How do you grip a sheet whose greasy side chains lie among charged ones? This site on an Smr domain-containing protein from Choreotrichia asks a binder to cover aromatic and aliphatic groups while accommodating acids, bases and backbone hydrogen-bonding groups close by. All structures and binding changes here are predictions, not measurements.

The target: MEIHELQRKIEQNRSKTSEFVFNSRNTEKSVNVMIDLHGLTKVEALRVTRTRLQMTQDGLTAGSINPNAGDNKNHFFKIVAGAGNHSGVRGAVLKPAVEKMLIENNYEHYANMQHGVFLVRLRK

The starting 71-residue minibinder: MDENKLRHYELDLDDEDEPEKLQKFVIENFPDDPERVRAAPYVFLMFDPKNKKKYERAMKIVEEYEARRRQ

Predicted starting complex, target first:
């Protein structure tokens, strides 16, 4: 077995494990209201979170998604990055990366760093 | 728009005064955004339905704020 082929298999297995964990924690039912980043690397987590926020905003604008606050105007999207203490090293990396992305993109958000949760306010 | 003022707000769900602190932050930092002021209390419920009393306290502050604006 060549070293390059072994390296490719290790990377392929790592990616498949991440996809399995992500899919088990995120369903089509929850796609417009939350994302759970367990099982993702920093790069993966930022990419899918940005995509989901954009898709959710587009749906709110088009009227295909109903806002979930009681005022029929505001929608809260929950991002679960993990607490760090129980999610290990990966949670400690994801929390600051998500925060930076939200600030850089001017998302109104509220954070509970103890639980590693962000709530993003989107508007219709 | 001052993007540095759009930093996240850190919720301390163990702080009994968090409803008042949250609403003070939003009212002081976003006085021209009444929708943001009215939306903020919902974060307590969106985080966990058990925070209903904190949601109610925050919403009472919003209602008093909105009443003063109507004078």
């Amino acid at each position: 077995m060549e070293i390059h082929e072994l390296q490719r298999k290790i990377e392929q297995n790592r990616s498949k494990t991440s996809e399995f964990v992500f899919n088990s924690r995120n369903t089509e039912k929850s796609v417009n209201v939350m994302i759970d980043l367990h099982g993702l690397t920093k790069v993966e987590a930022l990419r899918v979170t940005r995509t989901r926020l954009q898709m959710t905003q587009d749906g709110l604008t088009a009227g295909s998604i109903n806002p979930n606050a009681g005022d029929n105007k505001n929608h809260f999207f929950k991002i679960v990055a993990g607490a760090g203490n129980h999610s290990g090293v990966r949670g400690a990396v994801l929390k600051p990366a998500v925060e930076k992305m939200l600030i850089e993109n001017n998302y109104e958000h509220y954070a509970n760093m103890q639980h590693g949760v962000f709530l993003v306010r989107l508007r219709k | 728009m001052d993007e540095n003022k759009l930093r996240h707000y850190e919720l301390d769900l163990d702080d009994e005064d968090e409803p008042e602190k949250l609403q003070k932050f939003v009212i002081e930092n976003f006085p021209d955004d009444p929708e943001r002021v009215r939306a903020a209390p919902y974060v307590f419920l969106m985080f966990d339905p058990k925070n209903k009393k904190k949601y109610e306290r925050a919403m009472k502050i919003v209602e008093e704020y909105e009443a003063r604006r109507r004078q």

Below, residues numbered 68 or higher are the target's, and lower ones are the binder's. The binder's strand pairs with Ala111, while its second helix lies across Phe76, Tyr110 and Leu119. Each variant is compared with the parent sequence, the best design so far.

How does L22F/M46L change predicted binding?

Result: It erodes binding badly. In the first helix, Phe22 meets Tyr110 as leucine did. In the second, Leu46 keeps Phe76 and Leu119 but loses Asn68. Methionine's longer reach may matter, though the bulkier Phe22 could share the blame.

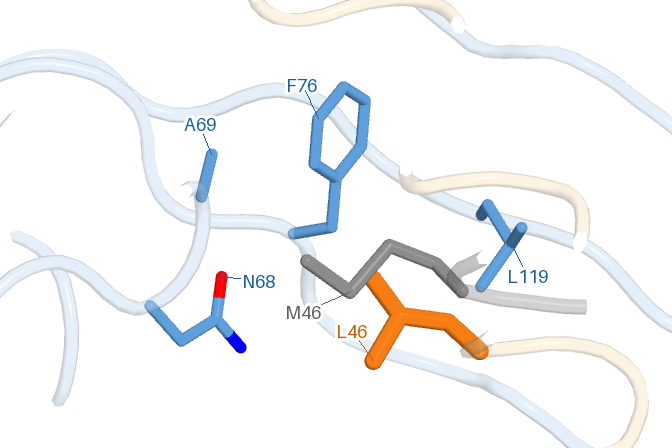
M46L beside Asn68, Phe76 and Leu119, with the old side chain gray, the new one orange and target residues blue. The close-ups each come from a single predicted structure, whose polar contacts are dashed; the text counts only contacts that most of the models share.

Does L11F/Y42R weaken or strengthen binding?

Result: It is predicted to weaken it. On the strand, Phe11 still pairs with Ala111 but loses a hydrogen bond to Asn112. On the second helix, Arg42 bonds to Asn68's backbone but leaves Gly70, which tyrosine touched. Either mutation could be responsible.

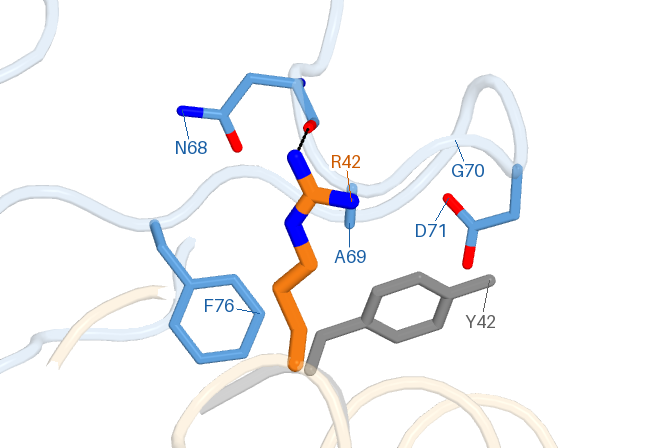
Y42R with Asn68, Ala69, Gly70 and Phe76.

What's the predicted effect of R36E/V43W?

Result: Negative, strongly so. The binder no longer settles into a reliable position. Arg36 formed a salt bridge with Glu108, which glutamate would likely repel. Val43 nestled among Phe76, Tyr110 and Leu119, where tryptophan may not fit.

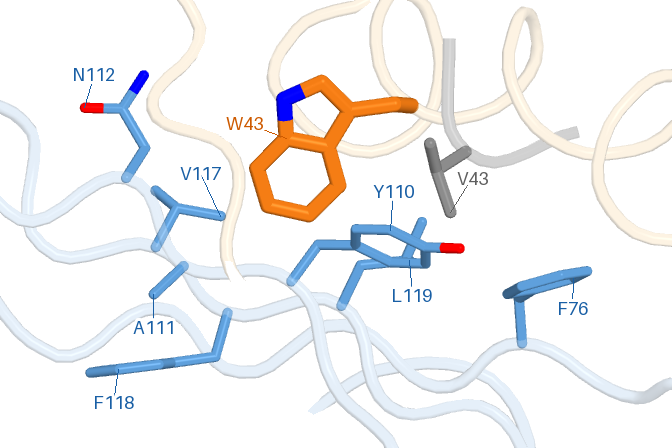
V43W with Phe76, Tyr110 and Leu119.

How does D33Y/M46D change affinity?

Result: It probably lowers it greatly. Tyr33, in a loop, gives up aspartate's salt bridge with Arg123. Asp46 keeps the backbone bond to Lys78 but loses Asn68 and Phe76. A short, charged group seems a poor cover for this greasy patch.

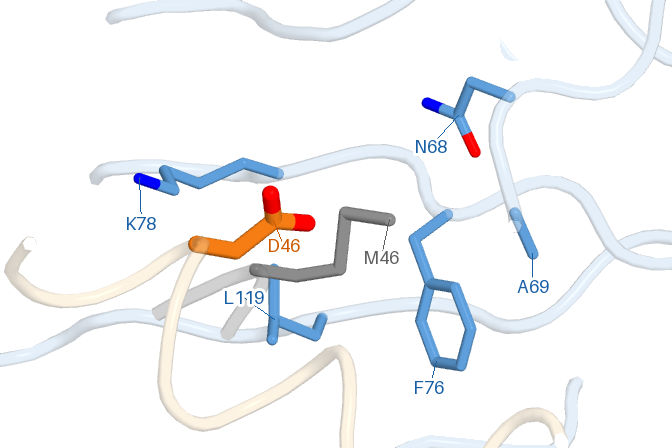
M46D with Asn68, Phe76, Lys78 and Leu119.

Does L13M/L22I hold the target more firmly than the parent sequence does?

Result: No, about as firmly, in the prediction. Loop residue 13 only grazes Asn112 either way, and Ile22 retains leucine's contact with Tyr110. These conservative swaps appear tolerated.

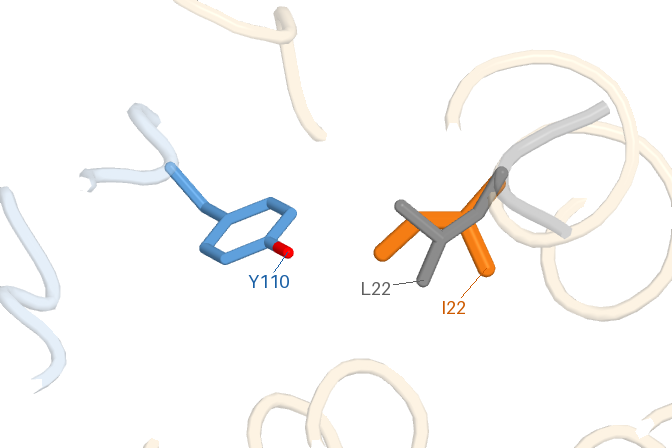
L22I beside Tyr110.

Briefly, what does D33F/M46I do to modelled binding?

Result: It erodes it severely, leaving no dependable bound arrangement. Phenylalanine cannot replace Asp33's salt bridge, and branched isoleucine may not follow Met46's path between Asn68, Phe76 and Leu119.

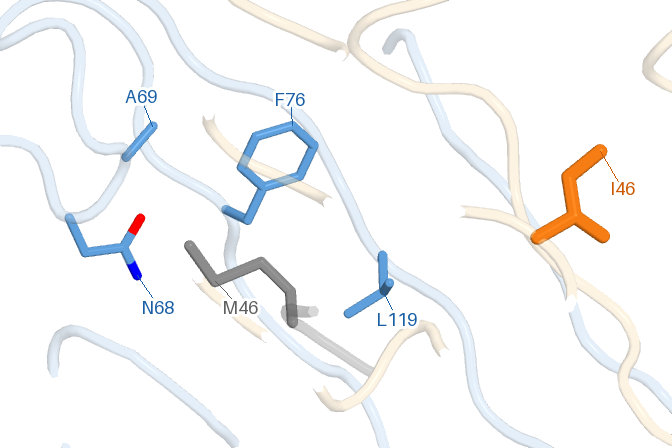
M46I overlaid on the parent's pose, with Asn68, Phe76 and Leu119.

Does E35Y/V43E weaken or strengthen binding?

Result: It is expected to weaken it greatly, and the binder's placement becomes uncertain. Glu35, on the second helix, only skimmed Lys73, Arg121 and Arg123, though its charge may suit them. Glu43 would bury an acid in valine's hydrophobic seat, a likely penalty.

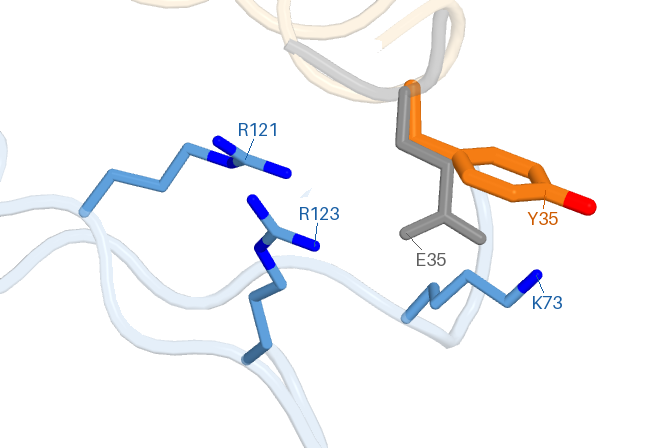
E35Y overlaid on the parent's pose, with Lys73, Arg121 and Arg123.

What's the computed effect of H8Y/V43A?

Result: Negative. Tyr8, in the loop before the strand, adds contact with His109 but drops histidine's hydrogen bond to Glu99. Ala43 still reaches Tyr110 but neither Phe76 nor Leu119, perhaps leaving a gap.

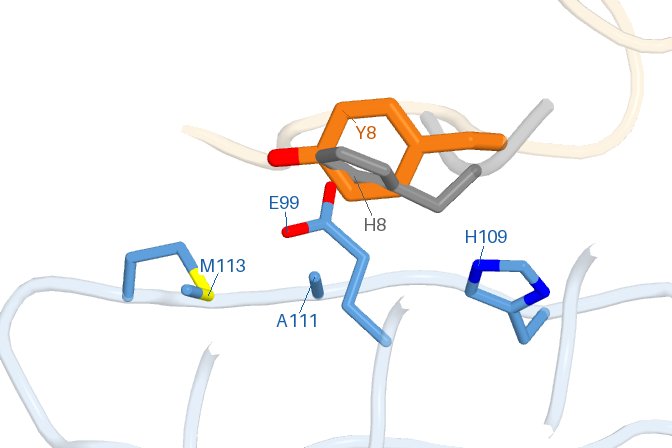
H8Y with Glu99, His109 and Ala111.

How does E3A/E10V change affinity?

Result: It probably leaves it about unchanged. Loop residue 3 has no lasting target contact in either form. On the strand, Val10 leans against Met113 as glutamate did, so neither charge seems essential.

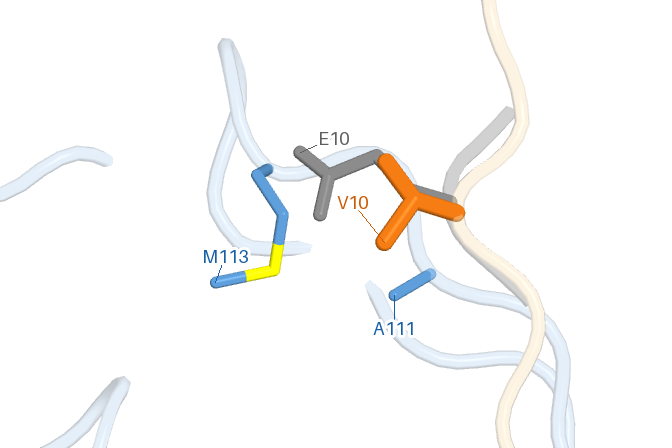
E10V with Ala111 and Met113.

Is the target held more firmly with L6N/Y42Q than with the parent sequence?

Result: Yes, more firmly, as predicted, and this variant becomes the parent. Leu6 had no steady partner. Asn6 hydrogen-bonds with Asn106, involving both side chains and backbone, and rests against Tyr107 and Glu108. Gln42 trades Ala69 and Gly70 for a hydrogen bond to Asn74, keeping Phe76. Amides can both donate and accept hydrogen bonds, which may suit these polar margins, but the credit cannot be divided.

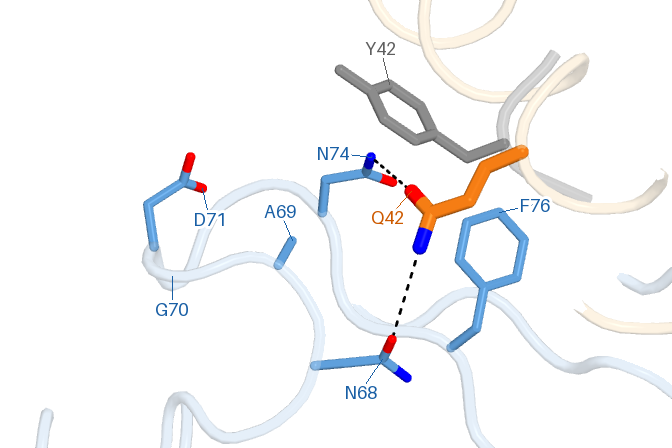
Y42Q with Ala69, Gly70, Asn74 and Phe76.

In short, how does L13T/F47W change predicted binding?

Result: It erodes it. Thr13 stays peripheral. On the second helix, Phe47 covered Ala111, Asn112, Val117 and Leu119, whereas Trp47 gains His115 but leaves Ala111 and Leu119. The larger ring may sit less well in this hollow.

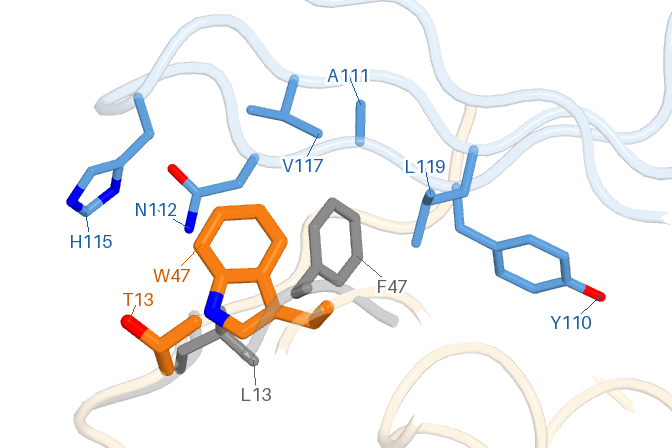
F47W/L13T with Ala111, Asn112, His115, Val117 and Leu119.

Does N6V/L11H weaken or strengthen binding?

Result: It weakens it in the model, and the binder shifts. Val6 touches Ile103 but forfeits the hydrogen bonds to Asn106. His11 loses leucine's contact with Tyr110 and its backbone pairing with Ala111, so both loop and strand appear loosened.

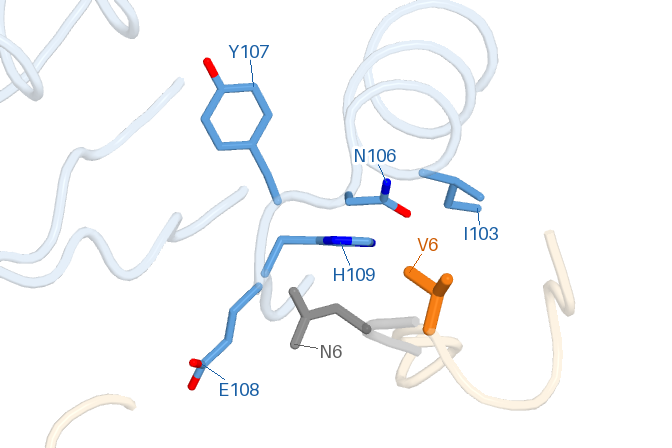
N6V with Ile103, Asn106, Tyr107 and Glu108.

What verdict describes the predicted effect of N6I/F47N?

Result: Negative. Ile6 touches Asn106 without hydrogen bonding, and small, polar Asn47 merely brushes Lys78 and Leu119. Each position plausibly receives the chemistry that the other needs.

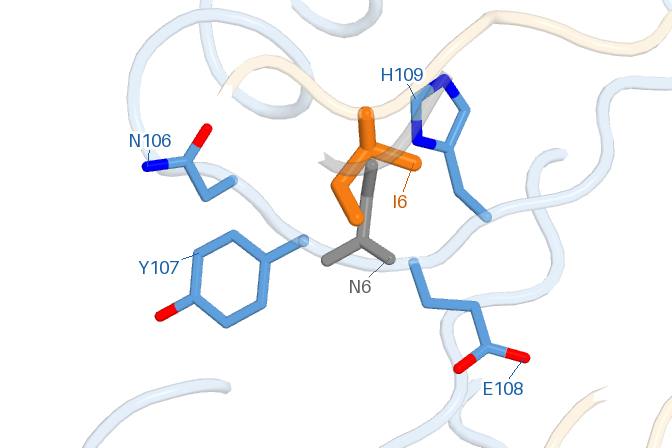
N6I with Asn106, Tyr107 and Glu108.

How does L11Y/F47M change affinity?

Result: It probably lowers it. Tyr11 keeps the strand pairing and spreads onto Asn112 and Leu119, while Met47 retains only Val117 and Leu119. Asn6, though unchanged, loses its hydrogen bonds to Asn106. Extra contact in one place may cost more elsewhere.

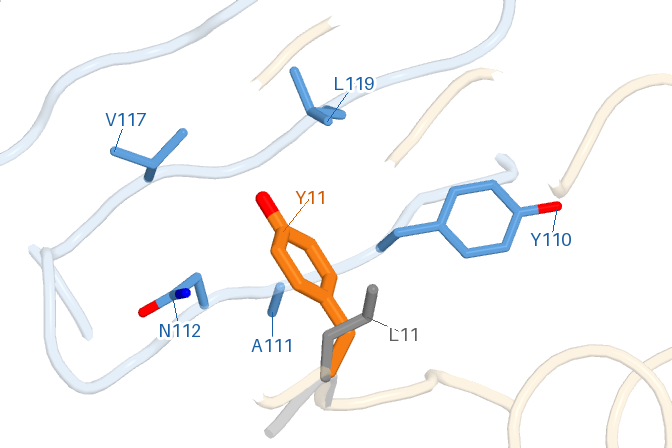
L11Y with Tyr110, Ala111, Asn112 and Leu119.

Does Y9F/V43A grip the target more firmly than the parent sequence?

Result: No, less firmly, by prediction. Tyr9 lay against Tyr110 and paired with Ala111's backbone, but Phe9 holds neither steadily, a loss that removing a hydroxyl does not readily explain. Ala43 again falls short of Phe76 and Leu119.

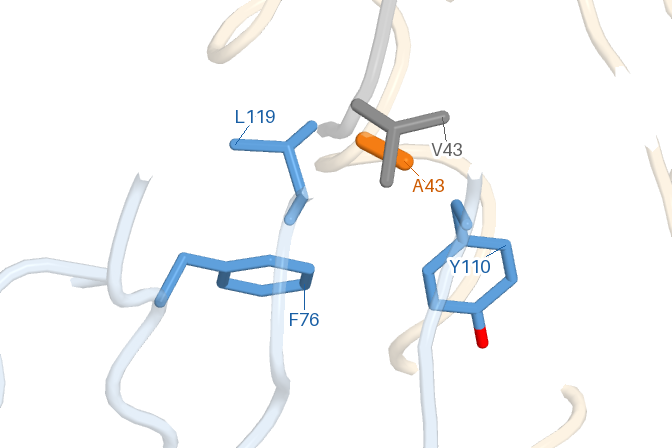
V43A with Phe76, Tyr110 and Leu119.

Put briefly, how does L13V/E35L alter computed binding?

Result: It erodes it sharply. Val13 remains marginal. In this parent Glu35 forms a salt bridge with Arg123, which Leu35 exchanges for contact with Lys73 and a backbone bond to Asn74. Losing an acid beside these basic residues is the likelier cause.

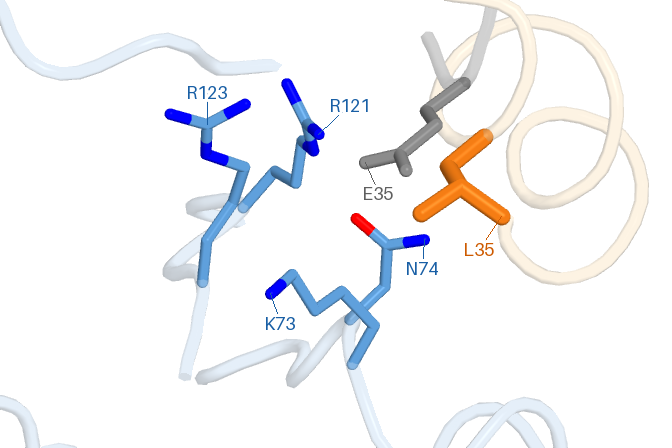
E35L with Lys73, Asn74, Arg121 and Arg123.

Does N4G/L11V weaken or strengthen binding?

Result: It is predicted to strengthen it, and this variant becomes the parent. Loop residue 4 only grazes Asn106 before and after. Val11 keeps the pairing with Ala111 but leaves Tyr110, and Gln42 loses its bond to Asn74. The contacts do not explain the gain. Valine's preference for strands or glycine's flexibility might.

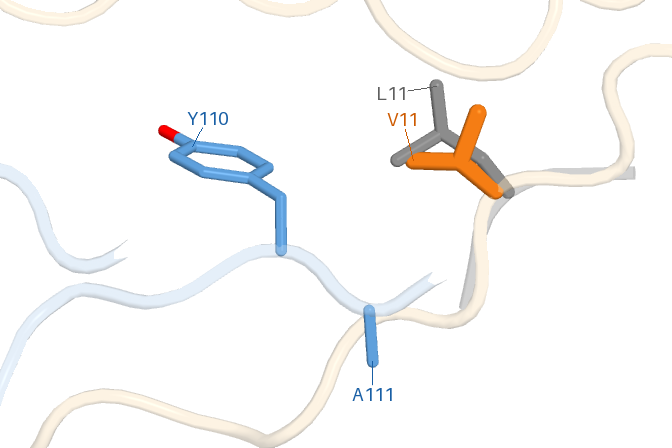
L11V with Tyr110 and Ala111.

The best design overall carries N4G/L6N/L11V/Y42Q. Its modelled interface is confident, and it is predicted to bind far better than the starting design.

Its sequence: MDEGKNRHYEVDLDDEDEPEKLQKFVIENFPDDPERVRAAPQVFLMFDPKNKKKYERAMKIVEEYEARRRQ

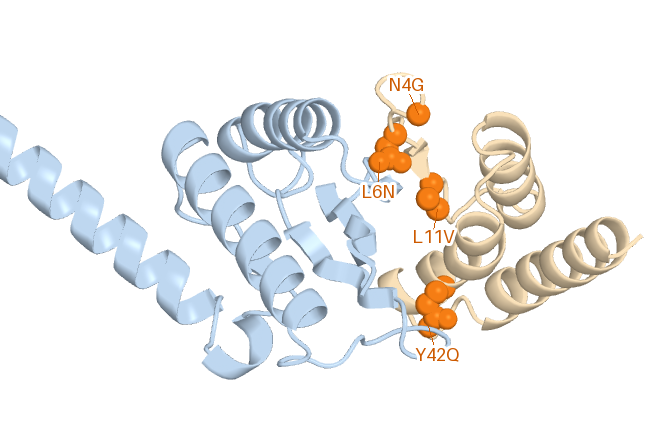
The final complex, with the target pale blue, the binder pale orange and side chains that differ from the start as orange spheres.

What does this target want? Because the mutations came in pairs, lessons about single positions are inferences. The predictions favor a hydrophobic center of Val43, Met46 and Phe47 over the target's Phe76, Tyr110, Val117 and Leu119, and every variant that altered one of these binder residues fared worse. They favor strand pairing with Ala111 through Tyr9 and a compact Val11, with leucine or isoleucine at 22 against Tyr110.

Around that center, they favor polar partners: Asn6 for Asn106, Asp33 and Glu35 for Arg123, and Arg36 for Glu108. Gln42 is accommodated beside Phe76. They argue against resizing or charging the central side chains, placing rings at 11, or making 6, 33 or 35 hydrophobic.